# Side-chain changes in a minibinder for methylmalonyl-CoA mutase

The target is Paenibacillus methylmalonyl-CoA mutase, possibly a single domain of it: MNSTHPGFGSETKRPPTVLIAKCGLDGHDRGALVVARGLREEGFAVFYTGIRRTPEEVARQAVDVAADCVGLSSLAGAHLTIVPRLVDALRDAGWRGLLVVGGIIPAADEPALRATGVAAVFRPHQRVSEAAAFLRDALHTANGIFGENEVG

The starting design is a 71-residue minibinder: PPPRNGGYIDYDDFYAFMRRLKERGIRAREELRREFRRFLRSQGMEYPDGDEYFDEMFELFLAIYRRIFGQ

The two are predicted to dock like this:
Amino acid sequence: MNSTHPGFGSETKRPPTVLIAKCGLDGHDRGALVVARGLREEGFAVFYTGIRRTPEEVARQAVDVAADCVGLSSLAGAHLTIVPRLVDALRDAGWRGLLVVGGIIPAADEPALRATGVAAVFRPHQRVSEAAAFLRDALHTANGIFGENEVG
Amino acid sequence: PPPRNGGYIDYDDFYAFMRRLKERGIRAREELRREFRRFLRSQGMEYPDGDEYFDEMFELFLAIYRRIFGQ
């Protein structure tokens, strides 16, 4: 018999929620908006921060909309600096959820990003349906949830 | 172009929308539902009456609104 576990989310019927974020000085939002539209078509509720947000602003928005996932879109080459600052801001805000990073990220940098609590790194040209499937699975199994280890 | 169900919610627009609801004193569930439907339309999202996804989005909105702006 199928044993139903309430997935990550609430007791009410709400779509899983993603905040797509642009942080730092990068003003290019086209890729982020394509991802946002694709995730919405996959059934996620999708909020978008706007460009050039500080890590603290992103963390506040993530808490405000009760985001199940924060997806940081491509950085202007500063991902190794911006991601740790976002991680700190999310921890300070007490946010729990899936943190993922997408964009032009060198493969060699991925382990450092994952060590901060990033659950996945998505490369350019990966299909949005792939990201959606990953998010659904990770949220359902509560695998890779950011902020979980802090309280131990 | 059918952007209605392919859109996303701009956070600043959403926060401003909720702020306006609070300033106008709108509290009744059905009035909040009408306002939220109008807001989603402004974001390029339109759903038919009885749409289950809209109902789920509305519950999400209510939870956020009540948490941030209180009763």

The site centres on a target strand spanning Ala45 to Tyr48, flanked by helices and a loop that includes Lys13, Arg14 and Pro15. Binder Ile9 and Tyr11 pair with this strand through backbone hydrogen bonds. Beside them, binder Tyr8 lies against target Leu33 and Ala36, and binder Asp12 forms a salt bridge with target Arg53. The binder's third helix stretches from the target loop to the target helix bearing Asp64 and Val65.

All structures and binding outcomes described here are computed predictions rather than measurements. Each candidate is made from, and compared with, the best design so far, called the reference.

## 1. N5Q and F14G

The first candidate models N5Q with F14G, and the pair appears to impair binding. Binder Phe14, in the first helix, rests against target Phe47, a contact that glycine cannot supply. Binder residue 5, in a loop, loses its faint contact with target Arg40. Removing the ring is a plausible cause, although the mutations are not separated.

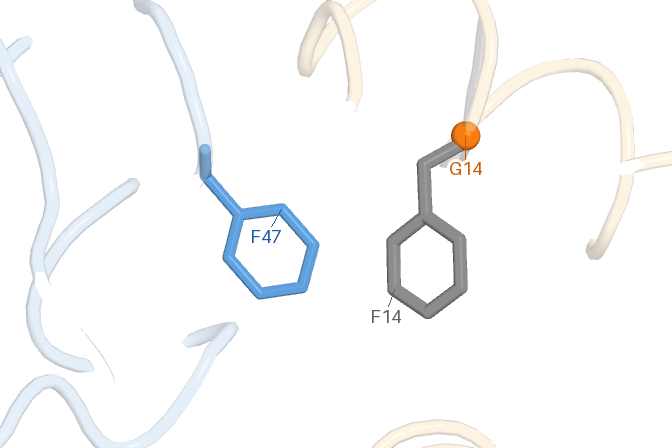
F14G beside target Phe47, with the old side chain in gray, the new in orange and target residues in blue. In every panel, a dashed line is a polar contact in that particular model; the description keeps to bonds found in a majority of the models.

## 2. E56I

Following E56I, the target is predicted to be bound worse than by the reference. Binder Glu56, in the third helix, lies along target Lys13, whereas isoleucine touches target Pro15 instead. A branched hydrocarbon may be a poor match for this largely polar loop.

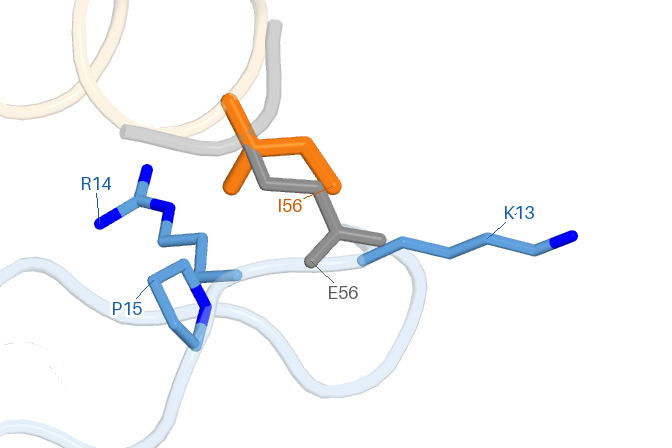
E56I with target Lys13, Arg14 and Pro15.

## 3. F14L and L60V

In summary, F14L with L60V is a predicted setback. Binder Leu14 still meets target Phe47. In the third helix, binder Val60 keeps leucine's contact with target Arg14 and adds Pro15 and Phe47, which binder Ile64 now reaches too. These contacts do not explain the decline, though both new side chains are smaller and may fill the space less well.

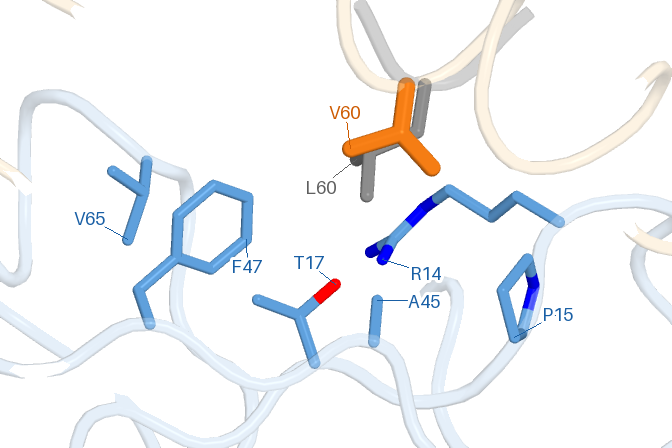
L60V among target Arg14, Pro15 and Phe47.

## 4. L60F and R67G

The short version for L60F with R67G is that much worse binding is expected. No reliable bound arrangement emerges. In the reference, binder Leu60 touches target Arg14, and binder Arg67, late in the third helix, hydrogen-bonds to the backbone of target Val63 and Asp64. Glycine cannot make those side-chain bonds, and phenylalanine may crowd its neighbours.

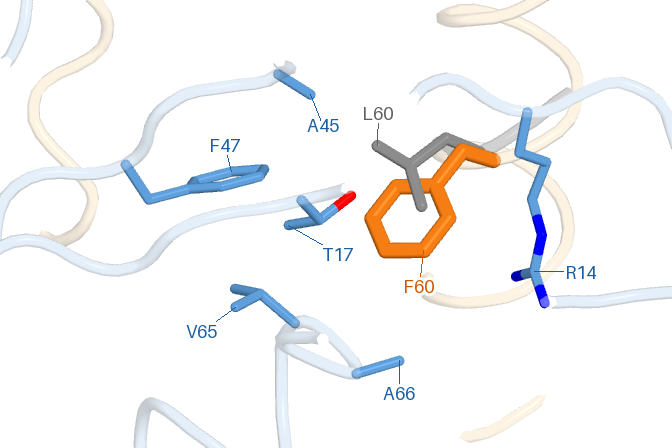
L60F laid onto the earlier design's pose, near target Arg14, Phe47 and Val65.

## 5. D10Q and A63M

Predicted engagement of the target intensifies with D10Q and A63M. Binder Ala63, in the third helix, has no lasting target contact, but methionine reaches target Arg14, whose long aliphatic stem can suit a flexible nonpolar partner. Binder Gln10, like the aspartate before it, only grazes target Tyr48. Elsewhere, binder Tyr8 gains target Arg37, and binder Tyr53 bonds to the backbone of target Ala45. Neither mutation is tested alone, and both enter the new reference.

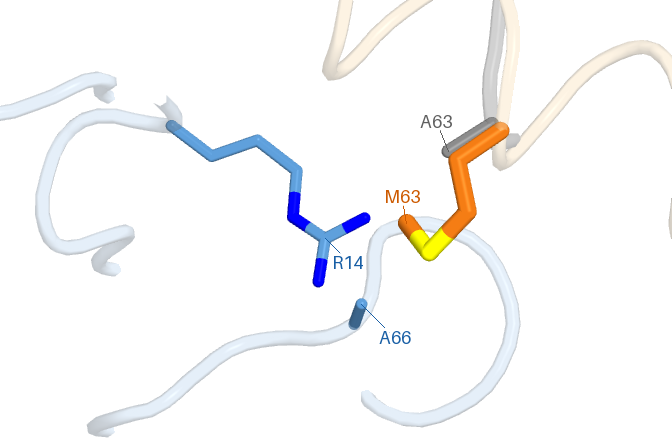
A63M with target Arg14 and Ala66.

## 6. E56R

Modelled on its own, E56R appears to enhance binding. Binder Glu56 touches target Lys13 and Pro15 in the reference; arginine retains Pro15 and hydrogen-bonds to the backbone of target Arg14. Given the isoleucine result, a long side chain that can donate to the loop's backbone seems useful, even beside basic residues. The gain comes although binder Tyr8 and Tyr53 lose their newly acquired contacts and binder Tyr47 loses its bond to target Arg40. Arg56 is carried forward.

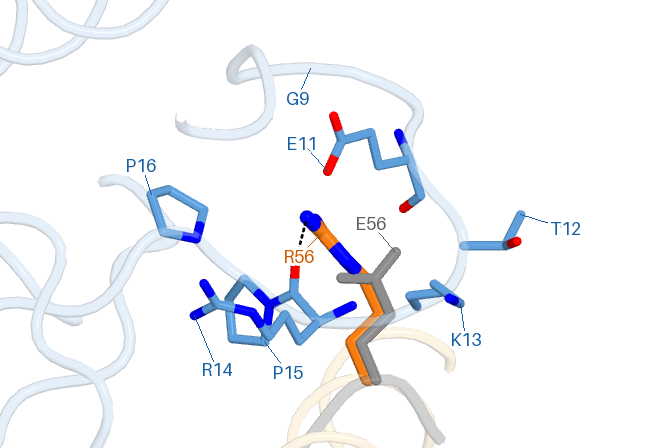
E56R along the target loop from Thr12 to Pro15.

## 7. P3I and Q10S

After P3I and Q10S, the target should be bound about as well as by the reference, according to the prediction. Near the binder's amino terminus, Ile3 reaches target Arg40, which proline does not steadily touch. Binder Ser10 remains as marginal to target Tyr48 as glutamine. The added peripheral contact brings no evident net benefit, and the reference stands.

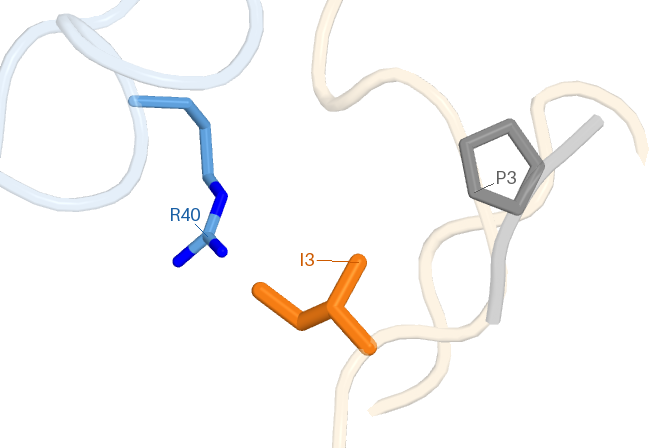
P3I beside target Arg40, with the old binder laid onto the new pose.

## 8. F14E and L60M

Taken together, F14E and L60M amount to a large predicted setback. The binder can no longer be placed with confidence. In the reference, binder Phe14 meets target Phe47 and Val65, while binder Leu60 meets target Arg14 and Phe47. Putting a charge into this nonpolar cluster is probably costly, although methionine may also contribute.

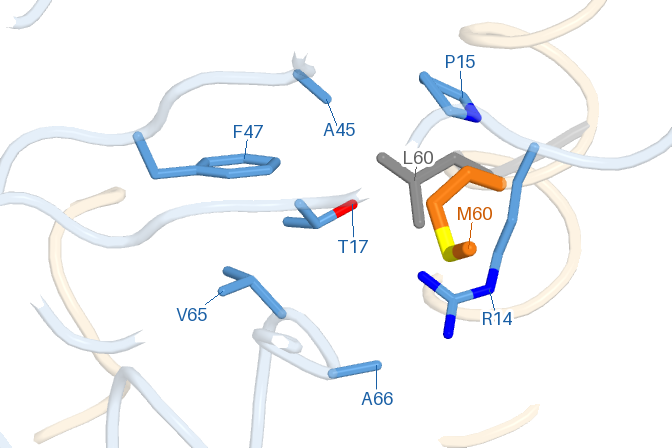
L60M laid onto the earlier design's pose, near target Arg14, Phe47 and Val65.

## 9. L60I and R67N

In short, L60I with R67N is expected to bind far worse. Binder Ile60 touches target Pro15 in place of Arg14 and Phe47. Binder Asn67 gives up arginine's bonds to the backbone of target Val63 and Asp64, presumably because it is too short. Either change could be responsible.

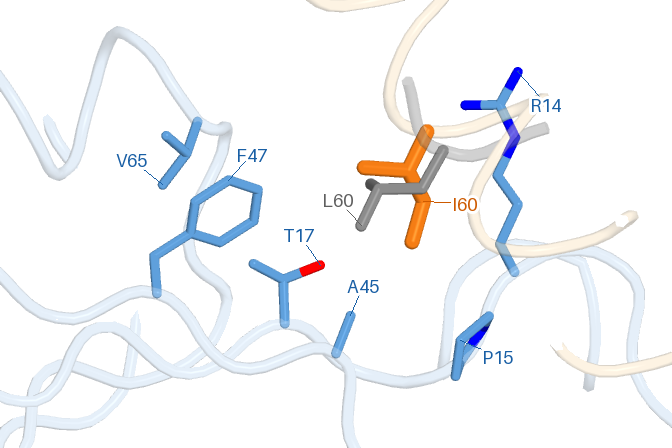
L60I among target Arg14, Pro15 and Phe47.

## 10. Y11W and R67E

Computed engagement wanes sharply with Y11W and R67E. No dependable model of the complex results. Besides pairing with the strand, binder Tyr11, in the first helix, normally fits against target Gln61, Asp64 and Val65 and hydrogen-bonds to Asp64. Tryptophan is bulkier and lacks the hydroxyl. Binder Glu67, meanwhile, replaces a hydrogen-bond donor with a negative charge that may repel target Asp64.

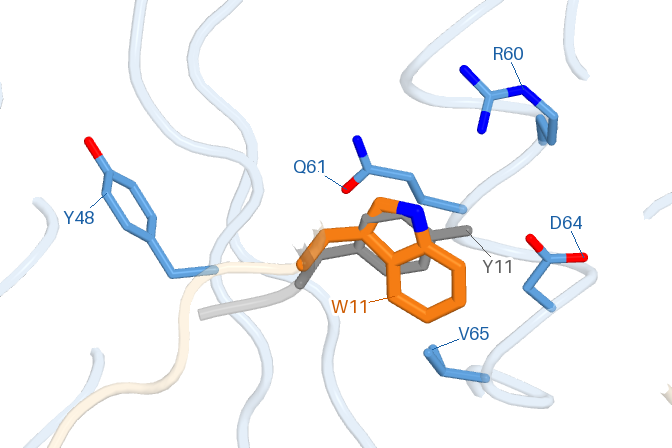
Y11W laid onto the earlier design's pose, near target Tyr48, Gln61, Asp64 and Val65.

## 11. R56N and R67I

Here the model carries R56N and R67I, which appear to impair binding greatly. Binder Asn56 keeps target Pro15 and still bonds to the loop backbone, at Lys13 instead of Arg14. Binder Ile67 makes no sustained target contact. Every replacement of binder Arg67 accompanies a large decline, suggesting that its backbone bonds matter, although it is never mutated alone.

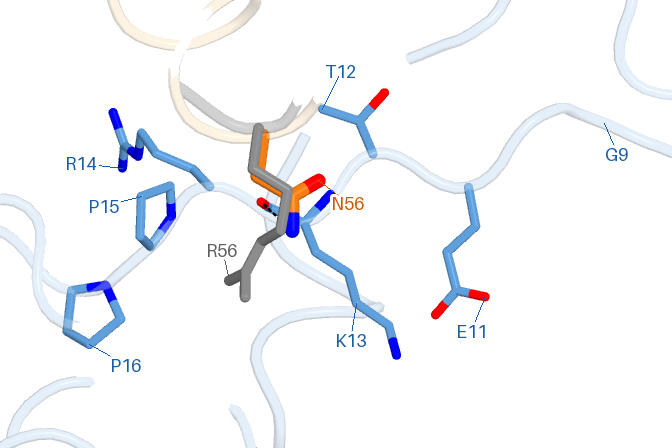
R56N with target Lys13, Arg14 and Pro15.

## 12. Q10W and Y15M

With Q10W and Y15M, the target is predicted to be bound better than by the reference. Binder Trp10, in the loop before the first helix, settles against target Tyr48, which aspartate, glutamine and serine only brush. Its broad aromatic face plausibly suits that ring. Binder Met15, like the tyrosine it replaces, scarcely meets target Asp64. Binder Gly7 and Met45 also gain contact with target Arg40, and binder Tyr8 regains target Arg37. The credit belongs to the pair, which becomes part of the reference.

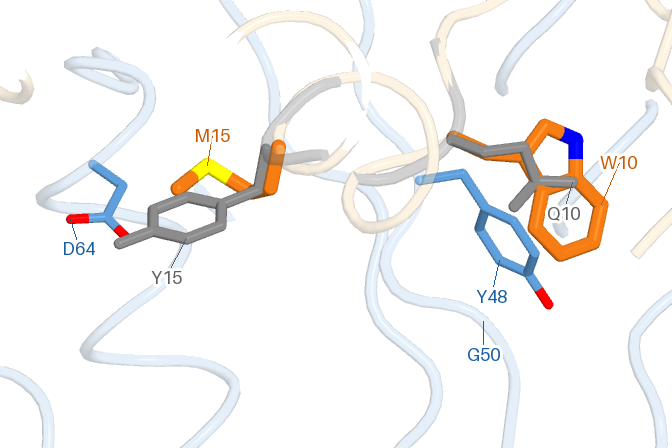
Q10W and Y15M with target Tyr48, Gly50 and Asp64.

## 13. I9F

The predicted result of I9F is a setback. Binder Phe9 preserves isoleucine's backbone bonds to target Val46 and Tyr48 and its contact with Phe47. Elsewhere, binder Gly6, Met45 and Tyr53 lose target Arg37, Arg40 and Pro15, respectively, while binder Tyr47 regains its bond to Arg40. The larger ring may shift the binder's seating, and the β-branching of isoleucine may better suit strand pairing.

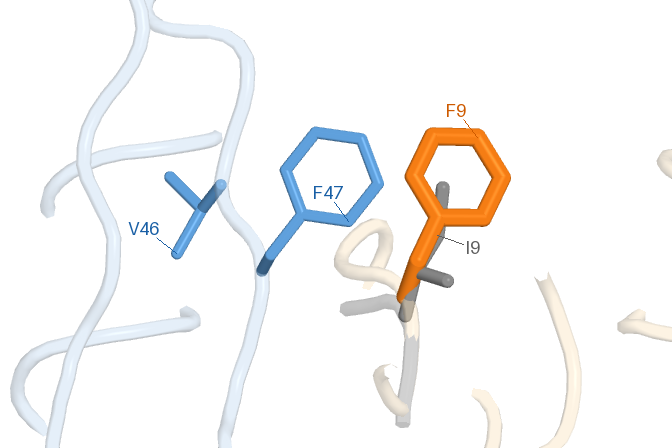
I9F beside target Val46 and Phe47.

## 14. Y11Q and Y53T

Put briefly, Y11Q with Y53T is expected to weaken binding considerably. Binder Gln11 retains the backbone bond to target Tyr48 and contact with Gln61, but loses Asp64 and Val65. In the third helix, binder Thr53 abandons tyrosine's contacts with target Pro15, Gly43 and Phe44. Binder Gly6 and Tyr8 also lose target Arg37. Two aromatic surfaces disappear together, so this candidate cannot show which matters more.

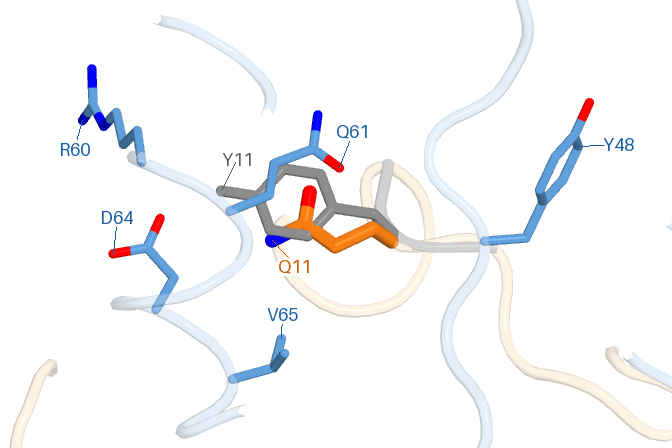
Y11Q with target Tyr48, Gln61, Asp64 and Val65.

## 15. M57W and I68K

Modelled engagement declines with M57W and I68K, both in the third helix. Binder Met57 spans target Pro15 and Ala45, whereas tryptophan keeps only Ala45, and binder Tyr53 loses its packing with target Phe44. Binder Lys68 adds a salt bridge to target Asp64, which isoleucine merely touches. The rigid ring may fit poorly, and the new bridge is not enough to yield a net gain.

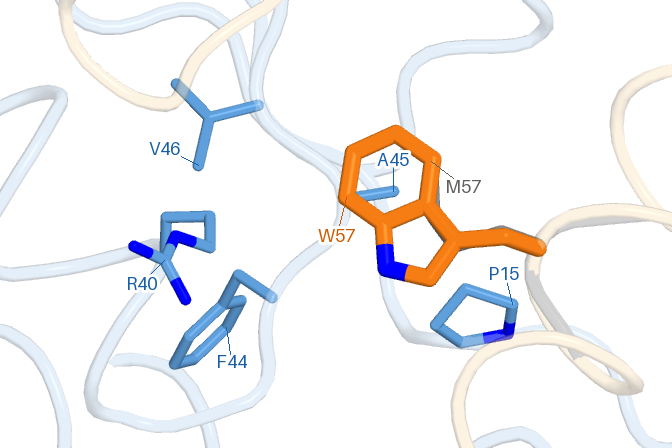
M57W near target Pro15, Phe44 and Ala45.

## 16. Y8F and Y53E

When Y8F and Y53E are modelled together, binding appears essentially unaffected. Binder Phe8 keeps tyrosine's contacts with target Leu33, Ala36, Arg37, Val46 and Tyr48, suggesting that the ring matters more than the hydroxyl. Binder Glu53 has no stable target contact, and binder Arg56 and Met57 lose target Arg14 and Pro15, respectively. Unless the mutations offset each other, binder Tyr53 is dispensable, which points to Y11Q as the likelier problem in candidate 14. The reference is retained.

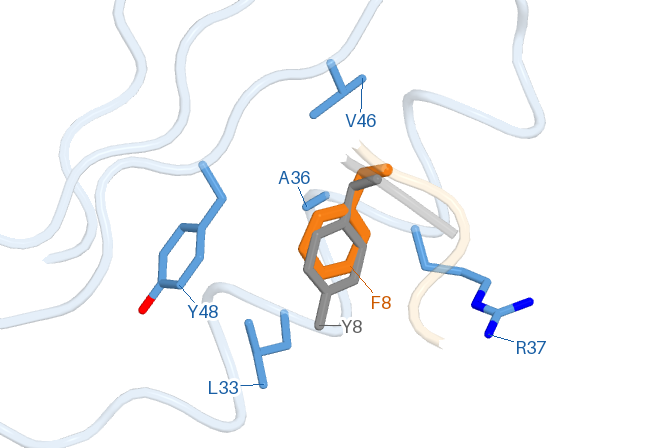
Y8F among target Leu33, Ala36, Arg37, Val46 and Tyr48.

## 17. Y11F and L60N

Following Y11F and L60N, the target is predicted to be bound far worse than by the reference. Binder Phe11 preserves the strand pairing and packing of tyrosine but cannot hydrogen-bond to target Asp64. Binder Asn60 keeps target Arg14 but loses Phe47, and brings a polar amide near a nonpolar patch. The missing hydroxyl, the amide or both may account for the decline.

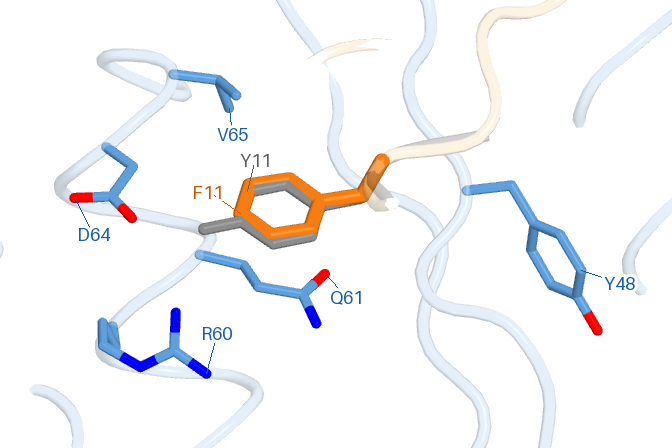
Y11F with target Tyr48, Gln61, Asp64 and Val65.

## The resulting design and what the target favors

The best design overall is candidate 12: PPPRNGGYIWYDDFMAFMRRLKERGIRAREELRREFRRFLRSQGMEYPDGDEYFDRMFELFLMIYRRIFGQ

It differs from the start by D10W, Y15M, E56R and A63M. It is predicted to bind far better, and its modelled interface is confident.

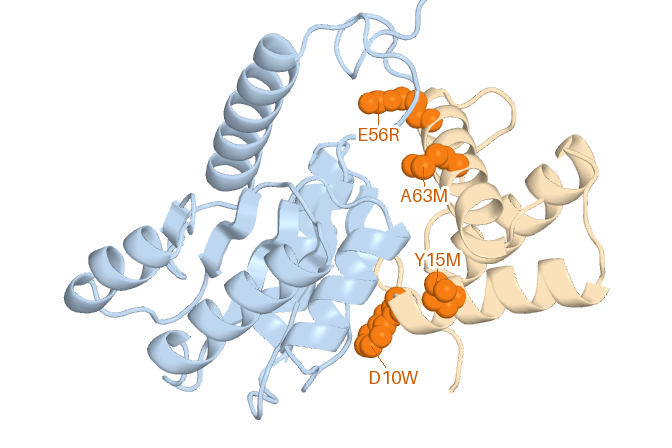
The final complex, with the target in pale blue, the binder in pale orange and side chains that differ from the start as orange spheres.

The predictions favor a binder that pairs with the target strand through Ile9 and Tyr11 and covers the surrounding nonpolar surface. On the binder, this means an aromatic ring at position 8, Phe14 and Leu60 against target Phe47, and Met57 across target Pro15 and Ala45. Binder Trp10 against target Tyr48 and binder Met63 against target Arg14 belong to favored designs, though each arrives with a second mutation.

At the polar edges, the predictions favor hydrogen-bond donors with sufficient reach: binder Arg56 to the backbone of target Arg14, binder Arg67 to the backbone of target Val63 and Asp64, and binder Tyr11 to target Asp64. The salt bridge from binder Asp12 to target Arg53 persists but is untested, and binder position 53 appears more tolerant than its contacts suggest.

The predictions disfavor phenylalanine at binder position 9 and isoleucine at 56, each tested alone. They also disfavor every candidate that replaces binder Tyr11, Phe14, Met57, Leu60 or Arg67, although that evidence comes entirely from paired mutations.